# Side-chain replacements in a minibinder against a methionine synthase activation domain

The target was the activation domain of vitamin B12 dependent methionine synthase from Negativicutes.

Target sequence: MPVYNAPLLSIDAKETRRYAGLQKAVDFDEEKILAACEDARLMAAPKGIWEVYDYDCENQVIKSAPPCTIQGKKIGQHLAGCEKIIALSATVGEEVEEEVTRRFNAGEYSTAVIMDAAATAAVEQIADGMEKALTPKMAAQGFAMKWRFSPGYGDWPLEQQPELIRLAHADKIGVSLSSSLMLMPRKSITAIIGLYRKQAETAPSHSPHGCAMCNKTDCPSRKQ

Starting binder sequence: DLKEKLKILFEVARDSRQFKRYKRGKKVPKEDKKLFFEAKEIVIETGDSDLAVALLYFGNYLFR

Modelled complex:
Amino acid sequence: MPVYNAPLLSIDAKETRRYAGLQKAVDFDEEKILAACEDARLMAAPKGIWEVYDYDCENQVIKSAPPCTIQGKKIGQHLAGCEKIIALSATVGEEVEEEVTRRFNAGEYSTAVIMDAAATAAVEQIADGMEKALTPKMAAQGFAMKWRFSPGYGDWPLEQQPELIRLAHADKIGVSLSSSLMLMPRKSITAIIGLYRKQAETAPSHSPHGCAMCNKTDCPSRKQ
Amino acid sequence: DLKEKLKILFEVARDSRQFKRYKRGKKVPKEDKKLFFEAKEIVIETGDSDLAVALLYFGNYLFR
């Protein structure tokens, strides 16, 4: 399982504003946003990891050892016709999260919350970059990729998050679960991507990035 | 102590961002709402712009 040292050349300041609740604060100091983005970028340790498994779409079974049966009808329909899946995880690392906490506890409230928002934008950028890097690799093997899908979205129970941590080898990049099934560090993701052969057009949409089940919420795969 | 309660509110907001990814419409404790409005009154009275930014962040996740 190769660890992917994801490049993070910049953090999107517009997305950072949006995550911080500053999208309508016309007088807010843009230099503060850019500084928080650069601080987060310099302290990030961007990492990803993934593995491919054979998939039995009729029984919704990932053919891992031990096997994983995906619960849920909507996730099953999403993965219909898939012969394989990618299990993946990504993180910005814990150092950014620790600095955000230090700044807030020191009374540096604005820079802390903006840096937290920048880290959110960063993890989404890392995930999108992994998908872009994986697309040609899967295409070379004859596979197209469906949109990524995470536990807790649609009808896929969050309780299966521990299995996805195992399948993606997320511990190798420092991603773990709290007792409440929160990803640690907070700015981390787990997801699967269904792989199918392009032999017949069954595709719903040509709209590419993002989870179709997201319904325009704060979906980690959606990017603006 | 306001500082201590703000730390708790911040951790709730940070957690609810990830929690919101997986589950929507989670209940915010009445005590956290009261603390938010207490801090808002302090911002209005004092003009503390640093705390005002934190309140925008909190509001973005605690109230919808």
């Amino acid at each position: 399982m190769p660890v992917y040292n994801a490049p993070l050349l910049s953090i999107d300041a517009k997305e950072t504003r949006r995550y911080a609740g500053l999208q309508k604060a016309v007088d807010f100091d843009e230099e503060k946003i850019l500084a928080a983005c650069e601080d987060a970028r310099l302290m990030a340790a961007p990492k990803g990891i993934w593995e491919v498994y054979d998939y039995d779409c009729e029984n919704q079974v990932i053919k891992s050892a031990p096997p994983c049966t995906i619960q849920g009808k909507k996730i099953g329909q999403h993965l219909a016709g898939c012969e394989k899946i990618i299990a993946l995880s990504a993180t910005v690392g814990e150092e950014v999260e620790e600095e955000v906490t230090r700044r807030f506890n020191a009374g540096e409230y604005s820079t802390a919350v903006i840096m937290d928002a920048a880290a959110t934008a960063a993890v989404e950028q890392i995930a999108d970059g992994m998908e872009k890097a994986l697309t040609p690799k899967m295409a070379a093997q004859g596979f197209a990729m469906k949109w990524r899908f995470s536990p807790g979205y649609g009808d896929w129970p969050l309780e299966q998050q521990p299995e996805l941590i195992r399948l993606a080898h997320a511990d190798k990049i420092g991603v773990s679960l709290s007792s409440s099934l929160m990803l640690m560090p907070r700015k981390s993701i787990t997801a699967i991507i269904g792989l199918y052969r392009k032999q017949a057009e069954t595709a719903p949409s040509h709209s590419p990035h993002g989870c179709a089940m997201c319904n325009k919420t704060d979906c980690p795969s959606r990017k603006q | 102590d306001l500082k201590e309660k703000l730390k708790i509110l911040f951790e709730v907001a940070r957690d609810s961002r990830q929690f919101k990814r997986y589950k929507r419409g989670k209940k915010v404790p009445k005590e956290d709402k009261k603390l938010f409005f207490e801090a808002k009154e302090i911002v209005i009275e004092t003009g503390d712009s640093d705390l005002a930014v934190a309140l925008l962040y909190f509001g973005n996740y605690l109230f919808r």

All structures and outcomes below were predicted by computation, and none was measured experimentally.

## Phenylalanine 10 to methionine, arginine 14 to tyrosine, aspartate 15 to glutamate, leucine 51 to isoleucine

In the binder's first helix, Phe10 lay against target Val100, Phe104 and Val113. Binder Arg14 formed a salt bridge with target Asp116 and hydrogen bonds to Thr101 and the Glu97 backbone, while binder Asp15 paired with target Arg186. Leu51, in the binder's third helix, touched target Tyr109.

If tested, this candidate would be expected to fall behind its parent, the starting design. Ile51 kept its contact, but Met10 left both valines, and Tyr14 and Glu15 made no salt bridges. These losses probably contributed, though their shares could not be separated.

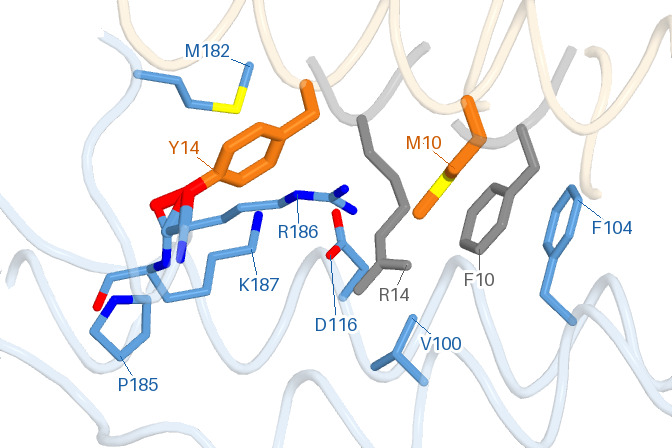
Arginine 14 to tyrosine and phenylalanine 10 to methionine near target Val100, Phe104, Asp116 and Arg186, with old side chains gray, new ones orange and target residues blue. The close-ups each come from a single predicted structure, whose polar contacts are dashed; a bond that most other predictions lack is treated as absent in the text.

## Arginine 14 to leucine, arginine 17 to asparagine

Binder Arg14 held its polar network, and Arg17, a turn along the helix, contacted target Tyr19 near the like-charged Lys187. Relative to the parent, the candidate was predicted to bind more weakly. Asn17 hydrogen-bonded to target Asp116 and Thr120, but this apparently did not compensate for Leu14, which could neither pair with a charge nor form side-chain hydrogen bonds.

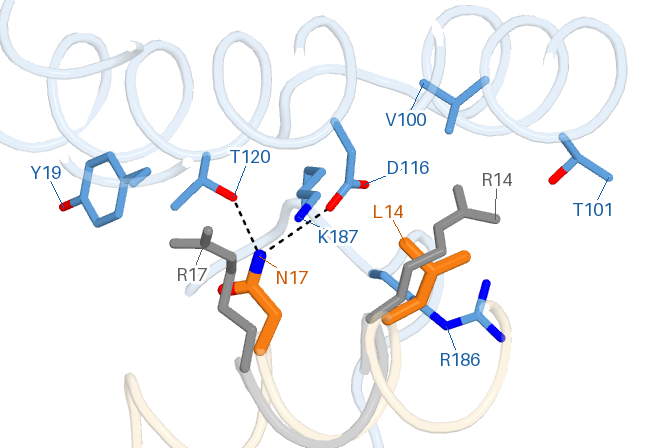
Arginine 14 to leucine and arginine 17 to asparagine near target Tyr19, Asp116 and Thr120.

## Arginine 14 to leucine, leucine 56 to lysine

The Arg14 replacement was combined with one at third-helix Leu56, which grazed target Ala20, Gly21 and Leu22. Predicted affinity decreased sharply. Leu14 again lacked the polar network, while Lys56 hydrogen-bonded to the target's Gly21 backbone. The larger drop suggested a cost at position 56, although the contacts did not explain it.

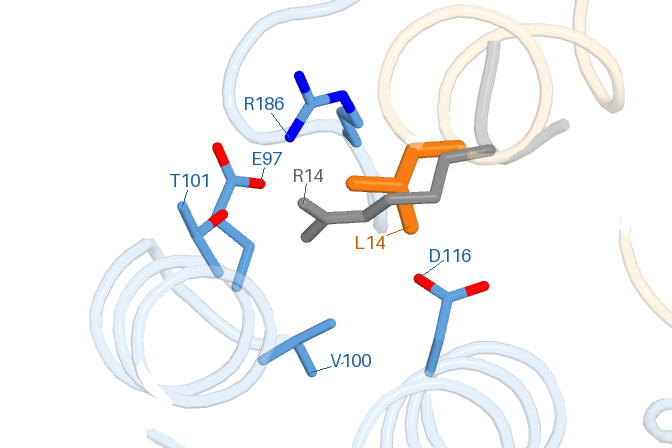
Arginine 14 to leucine near target Glu97, Thr101 and Asp116.

## Lysine 3 to arginine, glutamate 11 to isoleucine, arginine 17 to glutamate, tyrosine 61 to alanine

Binder Lys3 brushed target Tyr109, Glu11 paired with target Arg186, and Arg17 contacted target Tyr19. Binder Tyr61 had no stable partner. All told, the candidate was modelled to bind about as well as the parent, which was retained.

Ile11 lost the salt bridge, while Arg3 reached the backbone of target Asn105. Glu17 paired with target Lys187 but sat near the like-charged Asp116. Gains and losses may have cancelled.

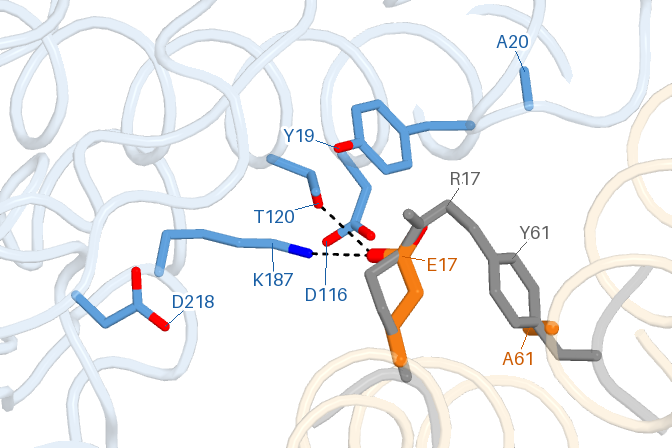
Arginine 17 to glutamate and tyrosine 61 to alanine near target Tyr19, Asp116 and Lys187.

## Lysine 7 to arginine, arginine 14 to tyrosine, tyrosine 22 to asparagine, tyrosine 57 to phenylalanine

Besides Arg14, these replacements removed binder Lys7 from target Phe104 and Asn105, Tyr22 from target Gly152 and Leu158, and third-helix Tyr57 from target Val113 and Asp116. The candidate was flagged as probably far looser than the parent. No reliable binding arrangement emerged. One possible cause was that both Arg14 and the Tyr57 hydroxyl had engaged target Asp116.

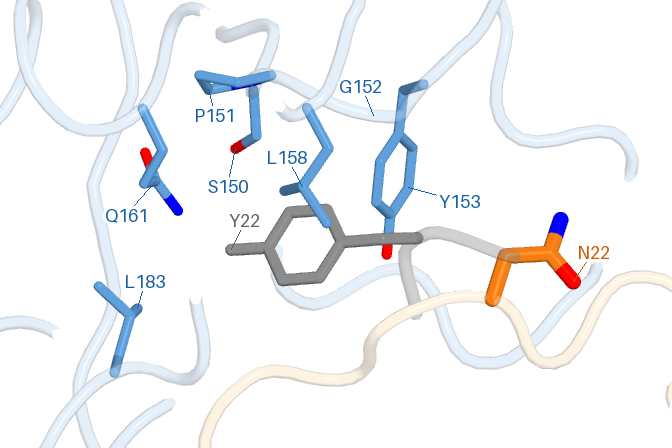
Tyrosine 22 to asparagine, laid onto the parent's pose, near target Gly152 and Leu158.

## Arginine 17 to asparagine, tyrosine 22 to asparagine, leucine 55 to isoleucine, phenylalanine 58 to isoleucine

Binder Arg17 contacted target Tyr19, and Tyr22 rested on target Gly152 and Leu158. In the third helix, Leu55 had no lasting contact and Phe58 touched target Phe104. In a test, this candidate would be expected to come out ahead, and it became the parent.

The binder shifted, bringing its Leu6 against target Tyr109 and its Phe19 against target Leu158. Asn17 made only glancing contacts, Asn22 kept target Gly152, and neither isoleucine engaged the target. Removing a positive charge near target Lys187 may have helped, but no replacement could be credited alone.

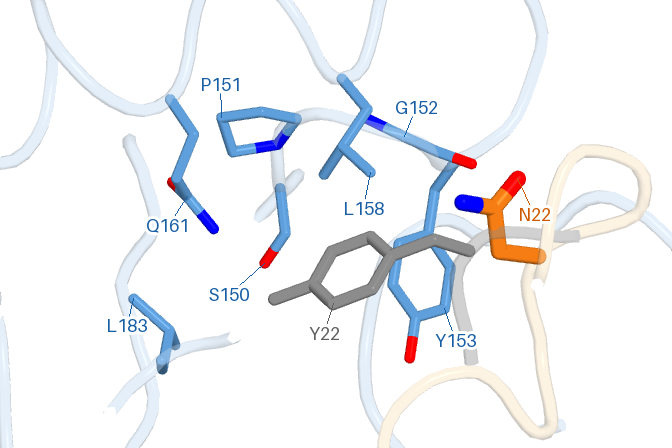
Tyrosine 22 to asparagine near target Gly152, Tyr153 and Leu158.

## Glutamate 11 to aspartate, arginine 14 to glycine

Binder Glu11 paired with target Arg186, and Arg14 still bridged target Glu97, Thr101 and Asp116. Against the new parent, predicted binding was weaker. The binder shifted, Asp11 kept only a backbone hydrogen bond to target Arg186, and Gly14 lost the polar network. Glycine may also have destabilized the helix.

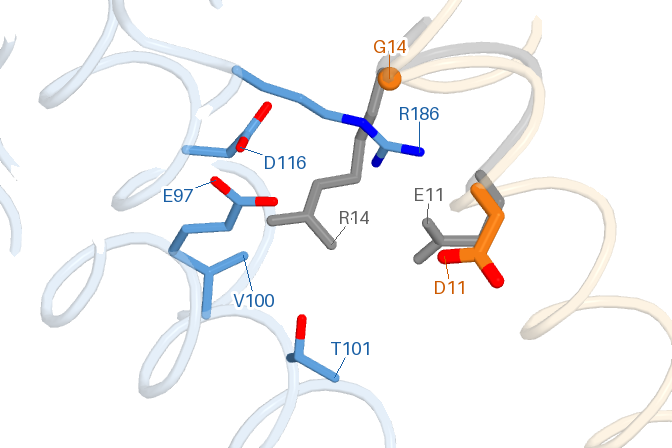
Arginine 14 to glycine and glutamate 11 to aspartate near target Asp116 and Arg186.

## Arginine 14 to glutamate, leucine 51 to valine

These replacements reversed the charge facing target Asp116 and shortened the side chain on target Tyr109. Computed affinity decreased. Val51 kept its contact, but Glu14 lay near Asp116, and binder Glu11 lost its salt bridge. Exchanging attraction for repulsion was the likelier cause.

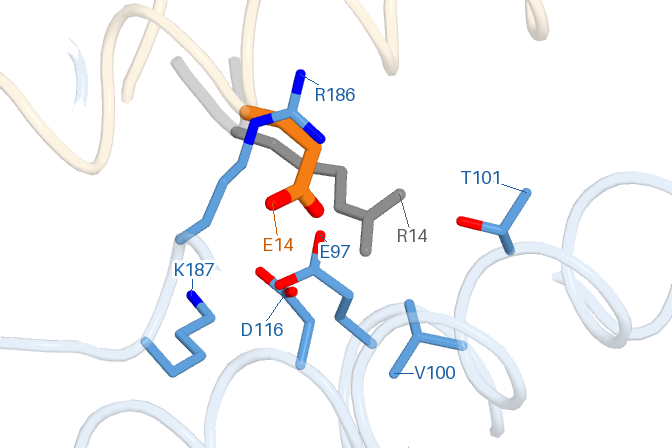
Arginine 14 to glutamate near target Glu97, Asp116 and Arg186.

## Lysine 3 to leucine, aspartate 15 to methionine

In this parent, binder Lys3 hydrogen-bonded to the backbone of target Asn105, and Asp15 touched target Met182 while pairing with Arg186. Overall, the candidate was predicted to bind less strongly. Leu3 met target Tyr109 and Met15 stayed on Met182, but nonpolar packing apparently did not make up for the lost polar bonds.

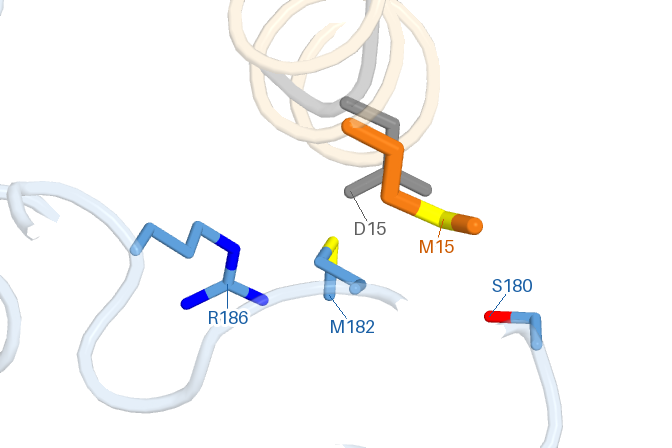
Aspartate 15 to methionine near target Met182 and Arg186.

## Arginine 21 to aspartate, valine 53 to alanine

Arg21, late in the binder's first helix, lay on target Tyr153, and third-helix Val53 touched target Phe28 and Ser110. The candidate was judged probably indistinguishable from the parent in predicted affinity, and was not adopted. Asp21 moved to target Cys219 and Ala53 kept both partners, suggesting some latitude at these positions.

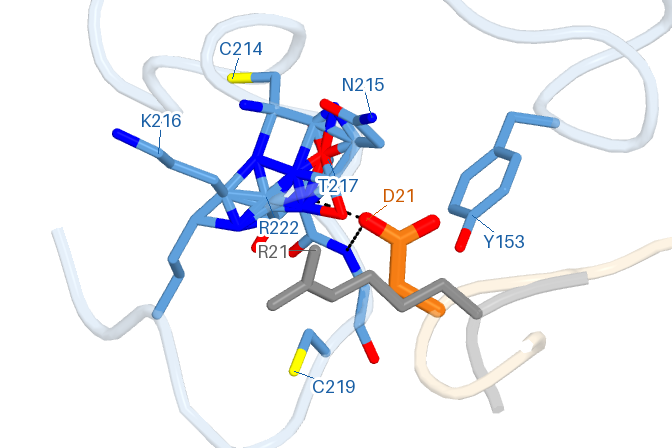
Arginine 21 to aspartate near target Tyr153 and Cys219.

## Aspartate 50 to lysine, tyrosine 61 to phenylalanine

In the binder's third helix, Asp50 hydrogen-bonded to the backbone of target Tyr109 and Ser110 and to the serine side chain. Binder Tyr61 now bonded to the target's Tyr19 backbone. If tested, the candidate would be expected to fall far behind.

The binder adopted a different pose in which neither new residue held a contact. Lysine cannot accept hydrogen bonds as aspartate does, and phenylalanine lacks the hydroxyl, so both ends of the helix probably lost their hold.

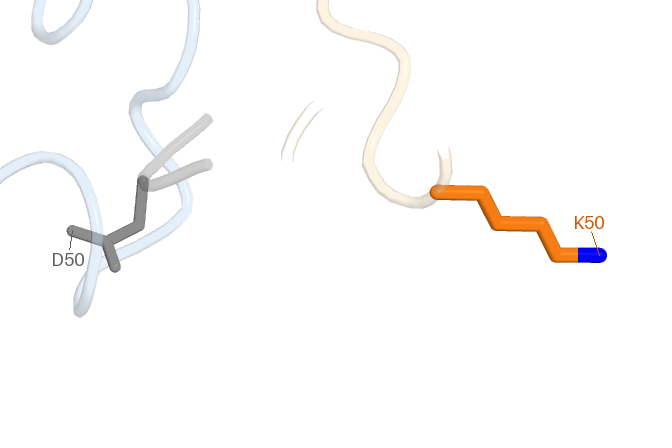
Aspartate 50 to lysine, with the old binder laid onto the new pose and no target residue close enough to draw.

## Phenylalanine 10 to valine, arginine 14 to lysine, glutamine 18 to glutamate, leucine 56 to tyrosine

Binder Phe10 covered the target's hydrophobic patch around Phe104, Arg14 held its network, and Leu56 skimmed target Ala20 and Leu22. First-helix Gln18 touched target Met182 and hydrogen-bonded to the backbone of Leu183 and Arg186. Compared with the parent, modelled binding was far weaker.

No dependable pose was found. Plausibly, valine was too small, lysine could not reproduce arginine's spread of bonds, or glutamate missed the amide's donor group.

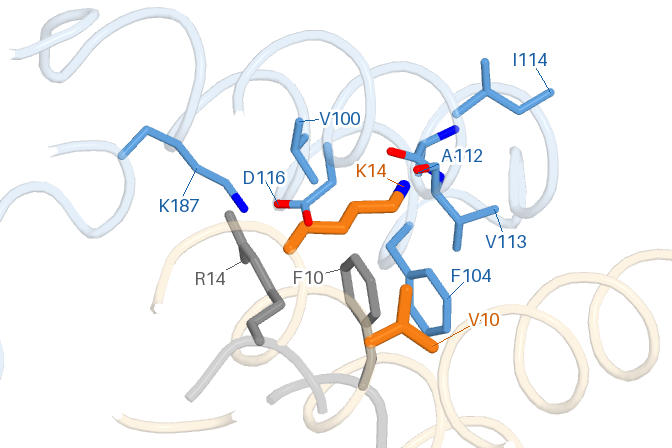
Arginine 14 to lysine and phenylalanine 10 to valine, laid onto the parent's pose, near target Val100, Phe104 and Asp116.

## Lysine 7 to phenylalanine, arginine 14 to alanine, aspartate 50 to asparagine, tyrosine 57 to alanine

Binder Lys7 touched target Asn105, Asp50 held target Tyr109 and Ser110, and Arg14 and Tyr57 both bonded to target Asp116. Predicted affinity decreased steeply. In a shifted pose, Phe7 met target Phe104 and Asn50 preserved the hydrogen bonds. The alanines were the likelier cause, since neither could bond to Asp116, although binder Tyr61 moved in to do so.

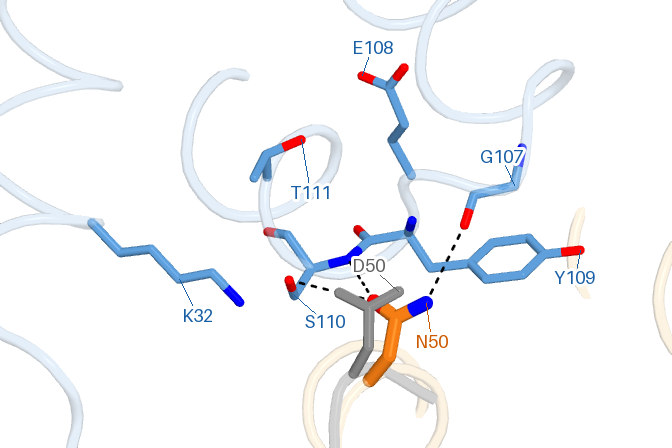
Aspartate 50 to asparagine near target Gly107, Tyr109 and Ser110.

## Asparagine 17 to serine, arginine 21 to alanine, valine 53 to phenylalanine, tyrosine 57 to leucine

Binder Asn17 was loosely engaged, Arg21 lay on target Tyr153, Val53 on target Phe28 and Ser110, and Tyr57 on target Val113 and Asp116. On balance, the candidate was computed to bind more weakly.

Ser17 bonded to target Lys187, Ala21 made little contact, and Phe53 kept its partners. Leu57 moved toward target Leu22 and Phe28, and binder Asp50 lost its hydrogen bonds. The third-helix replacements may have displaced that anchor.

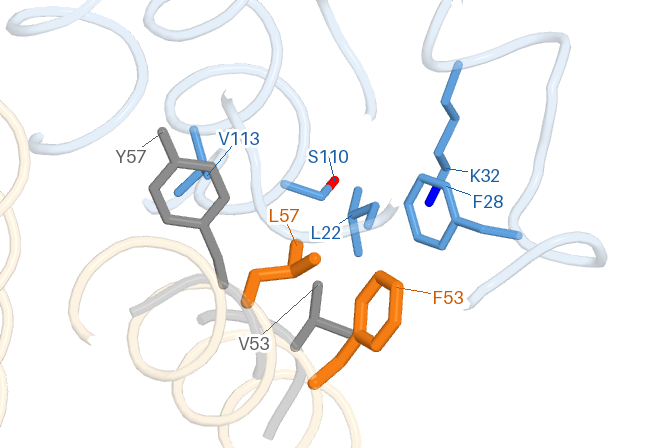
Tyrosine 57 to leucine and valine 53 to phenylalanine near target Leu22, Phe28 and Ser110, with the old binder laid onto the new pose.

## Phenylalanine 10 to tyrosine, glutamine 18 to valine

Binder Phe10 sat on target Val100, Phe104 and Val113, and Gln18 bonded to the backbone of target Leu183 and Arg186. The candidate was flagged as probably much looser. Tyr10 lost Val113, Val18 had no stable partner, and the shifted binder lost bonds from Glu11 and Arg14. A hydroxyl may have suited the hydrophobic patch poorly, and valine could not replace the amide's bonds.

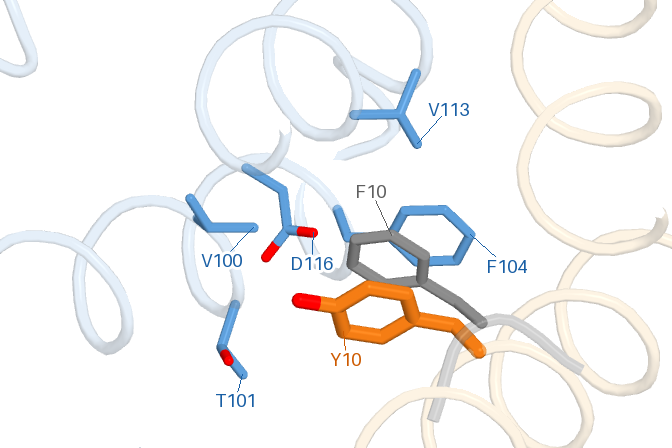
Phenylalanine 10 to tyrosine near target Val100, Phe104 and Val113.

## Lysine 23 to aspartate, aspartate 50 to glutamine

Binder loop residue Lys23 had no steady partner, whereas Asp50 held target Tyr109 and Ser110. A test would be expected to place this candidate level with the parent, which was kept. Asp23 remained unengaged and Gln50 preserved the hydrogen bonds, suggesting that position 50 needed an acceptor more than a negative charge.

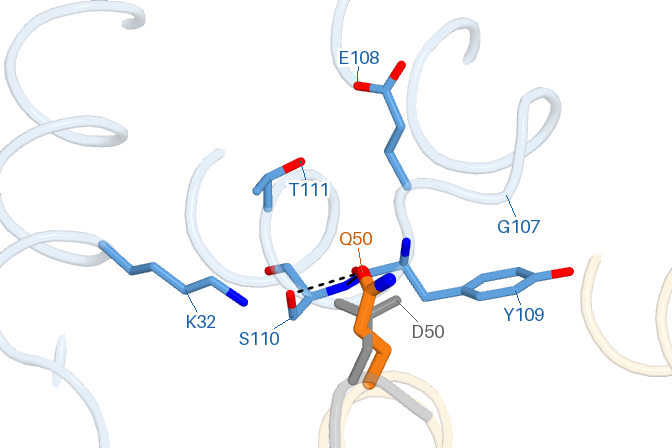
Aspartate 50 to glutamine near target Tyr109 and Ser110.

## Phenylalanine 19 to leucine, arginine 24 to isoleucine

Phe19, in the binder's first helix, touched target Leu158 and Met182, and loop residue Arg24 grazed target Gly154 and Pro157. Against the parent, the candidate was predicted to bind more tightly, and both replacements were carried forward.

Leu19 kept Met182, while Ile24 settled onto target Gly152 and Leu158. Binder Lys23 reached target Tyr153, and binder Arg21 bonded to the backbone of target Arg186 and Ser188. Together, the replacements probably seated the loop more closely on this nonpolar surface.

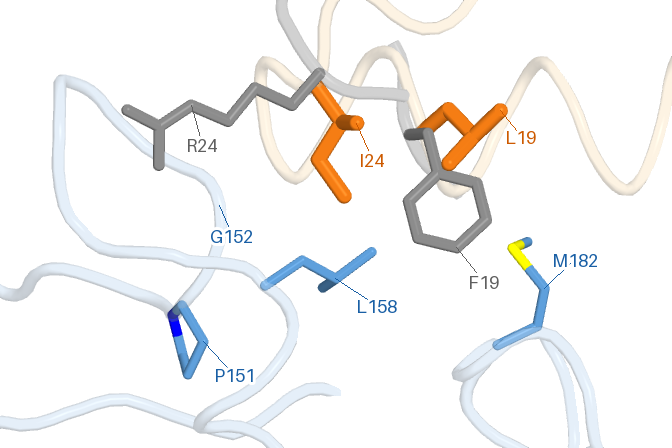
Arginine 24 to isoleucine and phenylalanine 19 to leucine near target Gly152, Leu158 and Met182, with the old binder laid onto the new pose.

## Leucine 6 to lysine, leucine 56 to tyrosine

First-helix Leu6 lay against target Phe104 and Tyr109, and third-helix Leu56 brushed target Leu22. Predicted affinity decreased greatly. Lys6 kept both partners and hydrogen-bonded to Tyr109, Tyr56 touched target Gly21, and binder Ile24 lost target Gly152. These modest changes did not explain the drop, though a charge on an aromatic patch or disturbed packing around position 56 could have contributed.

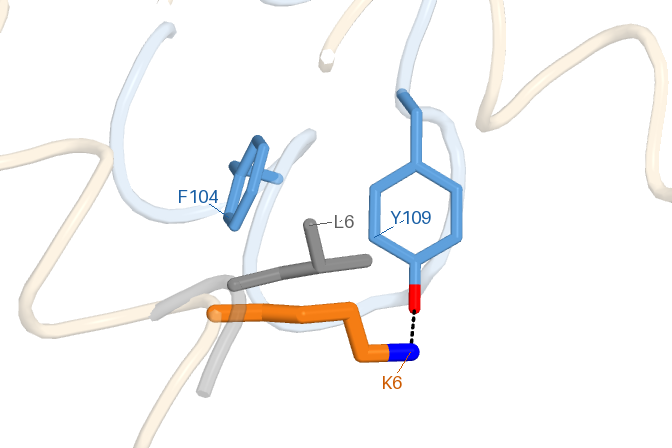
Leucine 6 to lysine near target Phe104 and Tyr109.

## Final design and interface requirements

The best design combined arginine 17 to asparagine, phenylalanine 19 to leucine, tyrosine 22 to asparagine, arginine 24 to isoleucine, leucine 55 to isoleucine and phenylalanine 58 to isoleucine. It was predicted to bind far better than the starting design, with a confidently modelled interface.

Final binder sequence: DLKEKLKILFEVARDSNQLKRNKIGKKVPKEDKKLFFEAKEIVIETGDSDLAVAILYIGNYLFR

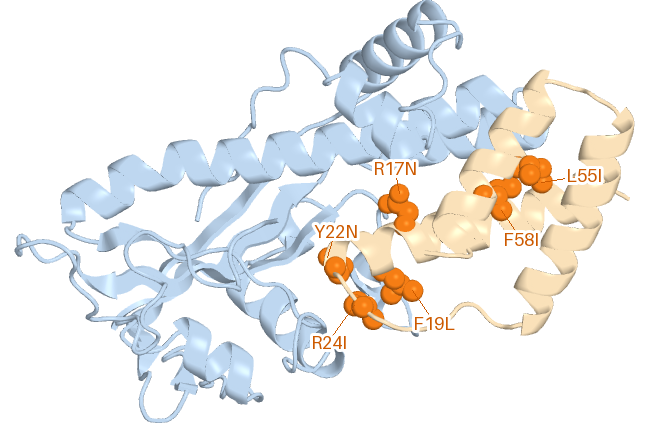
The final complex, with the target pale blue, the binder pale orange and side chains that differ from the start as orange spheres.

Because replacements always came in groups, preferences at single positions remained inferences. In the binder's first helix, the predictions favored Leu6 and Phe10 on the hydrophobic surface around target Phe104, and Arg14 reaching target Glu97, Thr101 and Asp116. They also favored Asp15 beside target Arg186 and the Gln18 amide against the target backbone. Farther along, Leu19 and Ile24 together suited target Met182 and Leu158.

In the third helix, the predictions favored a hydrogen-bond acceptor at position 50 for target Tyr109 and Ser110, and Tyr57 for target Val113 and Asp116. Binder positions 11, 17, 21 and 23 appeared more permissive. The changes to avoid were lysine at position 6 or 50 and any tried substitute for Phe10, Arg14, Asp15, Gln18, Leu56 or Tyr57, since every candidate carrying one was predicted to bind more weakly.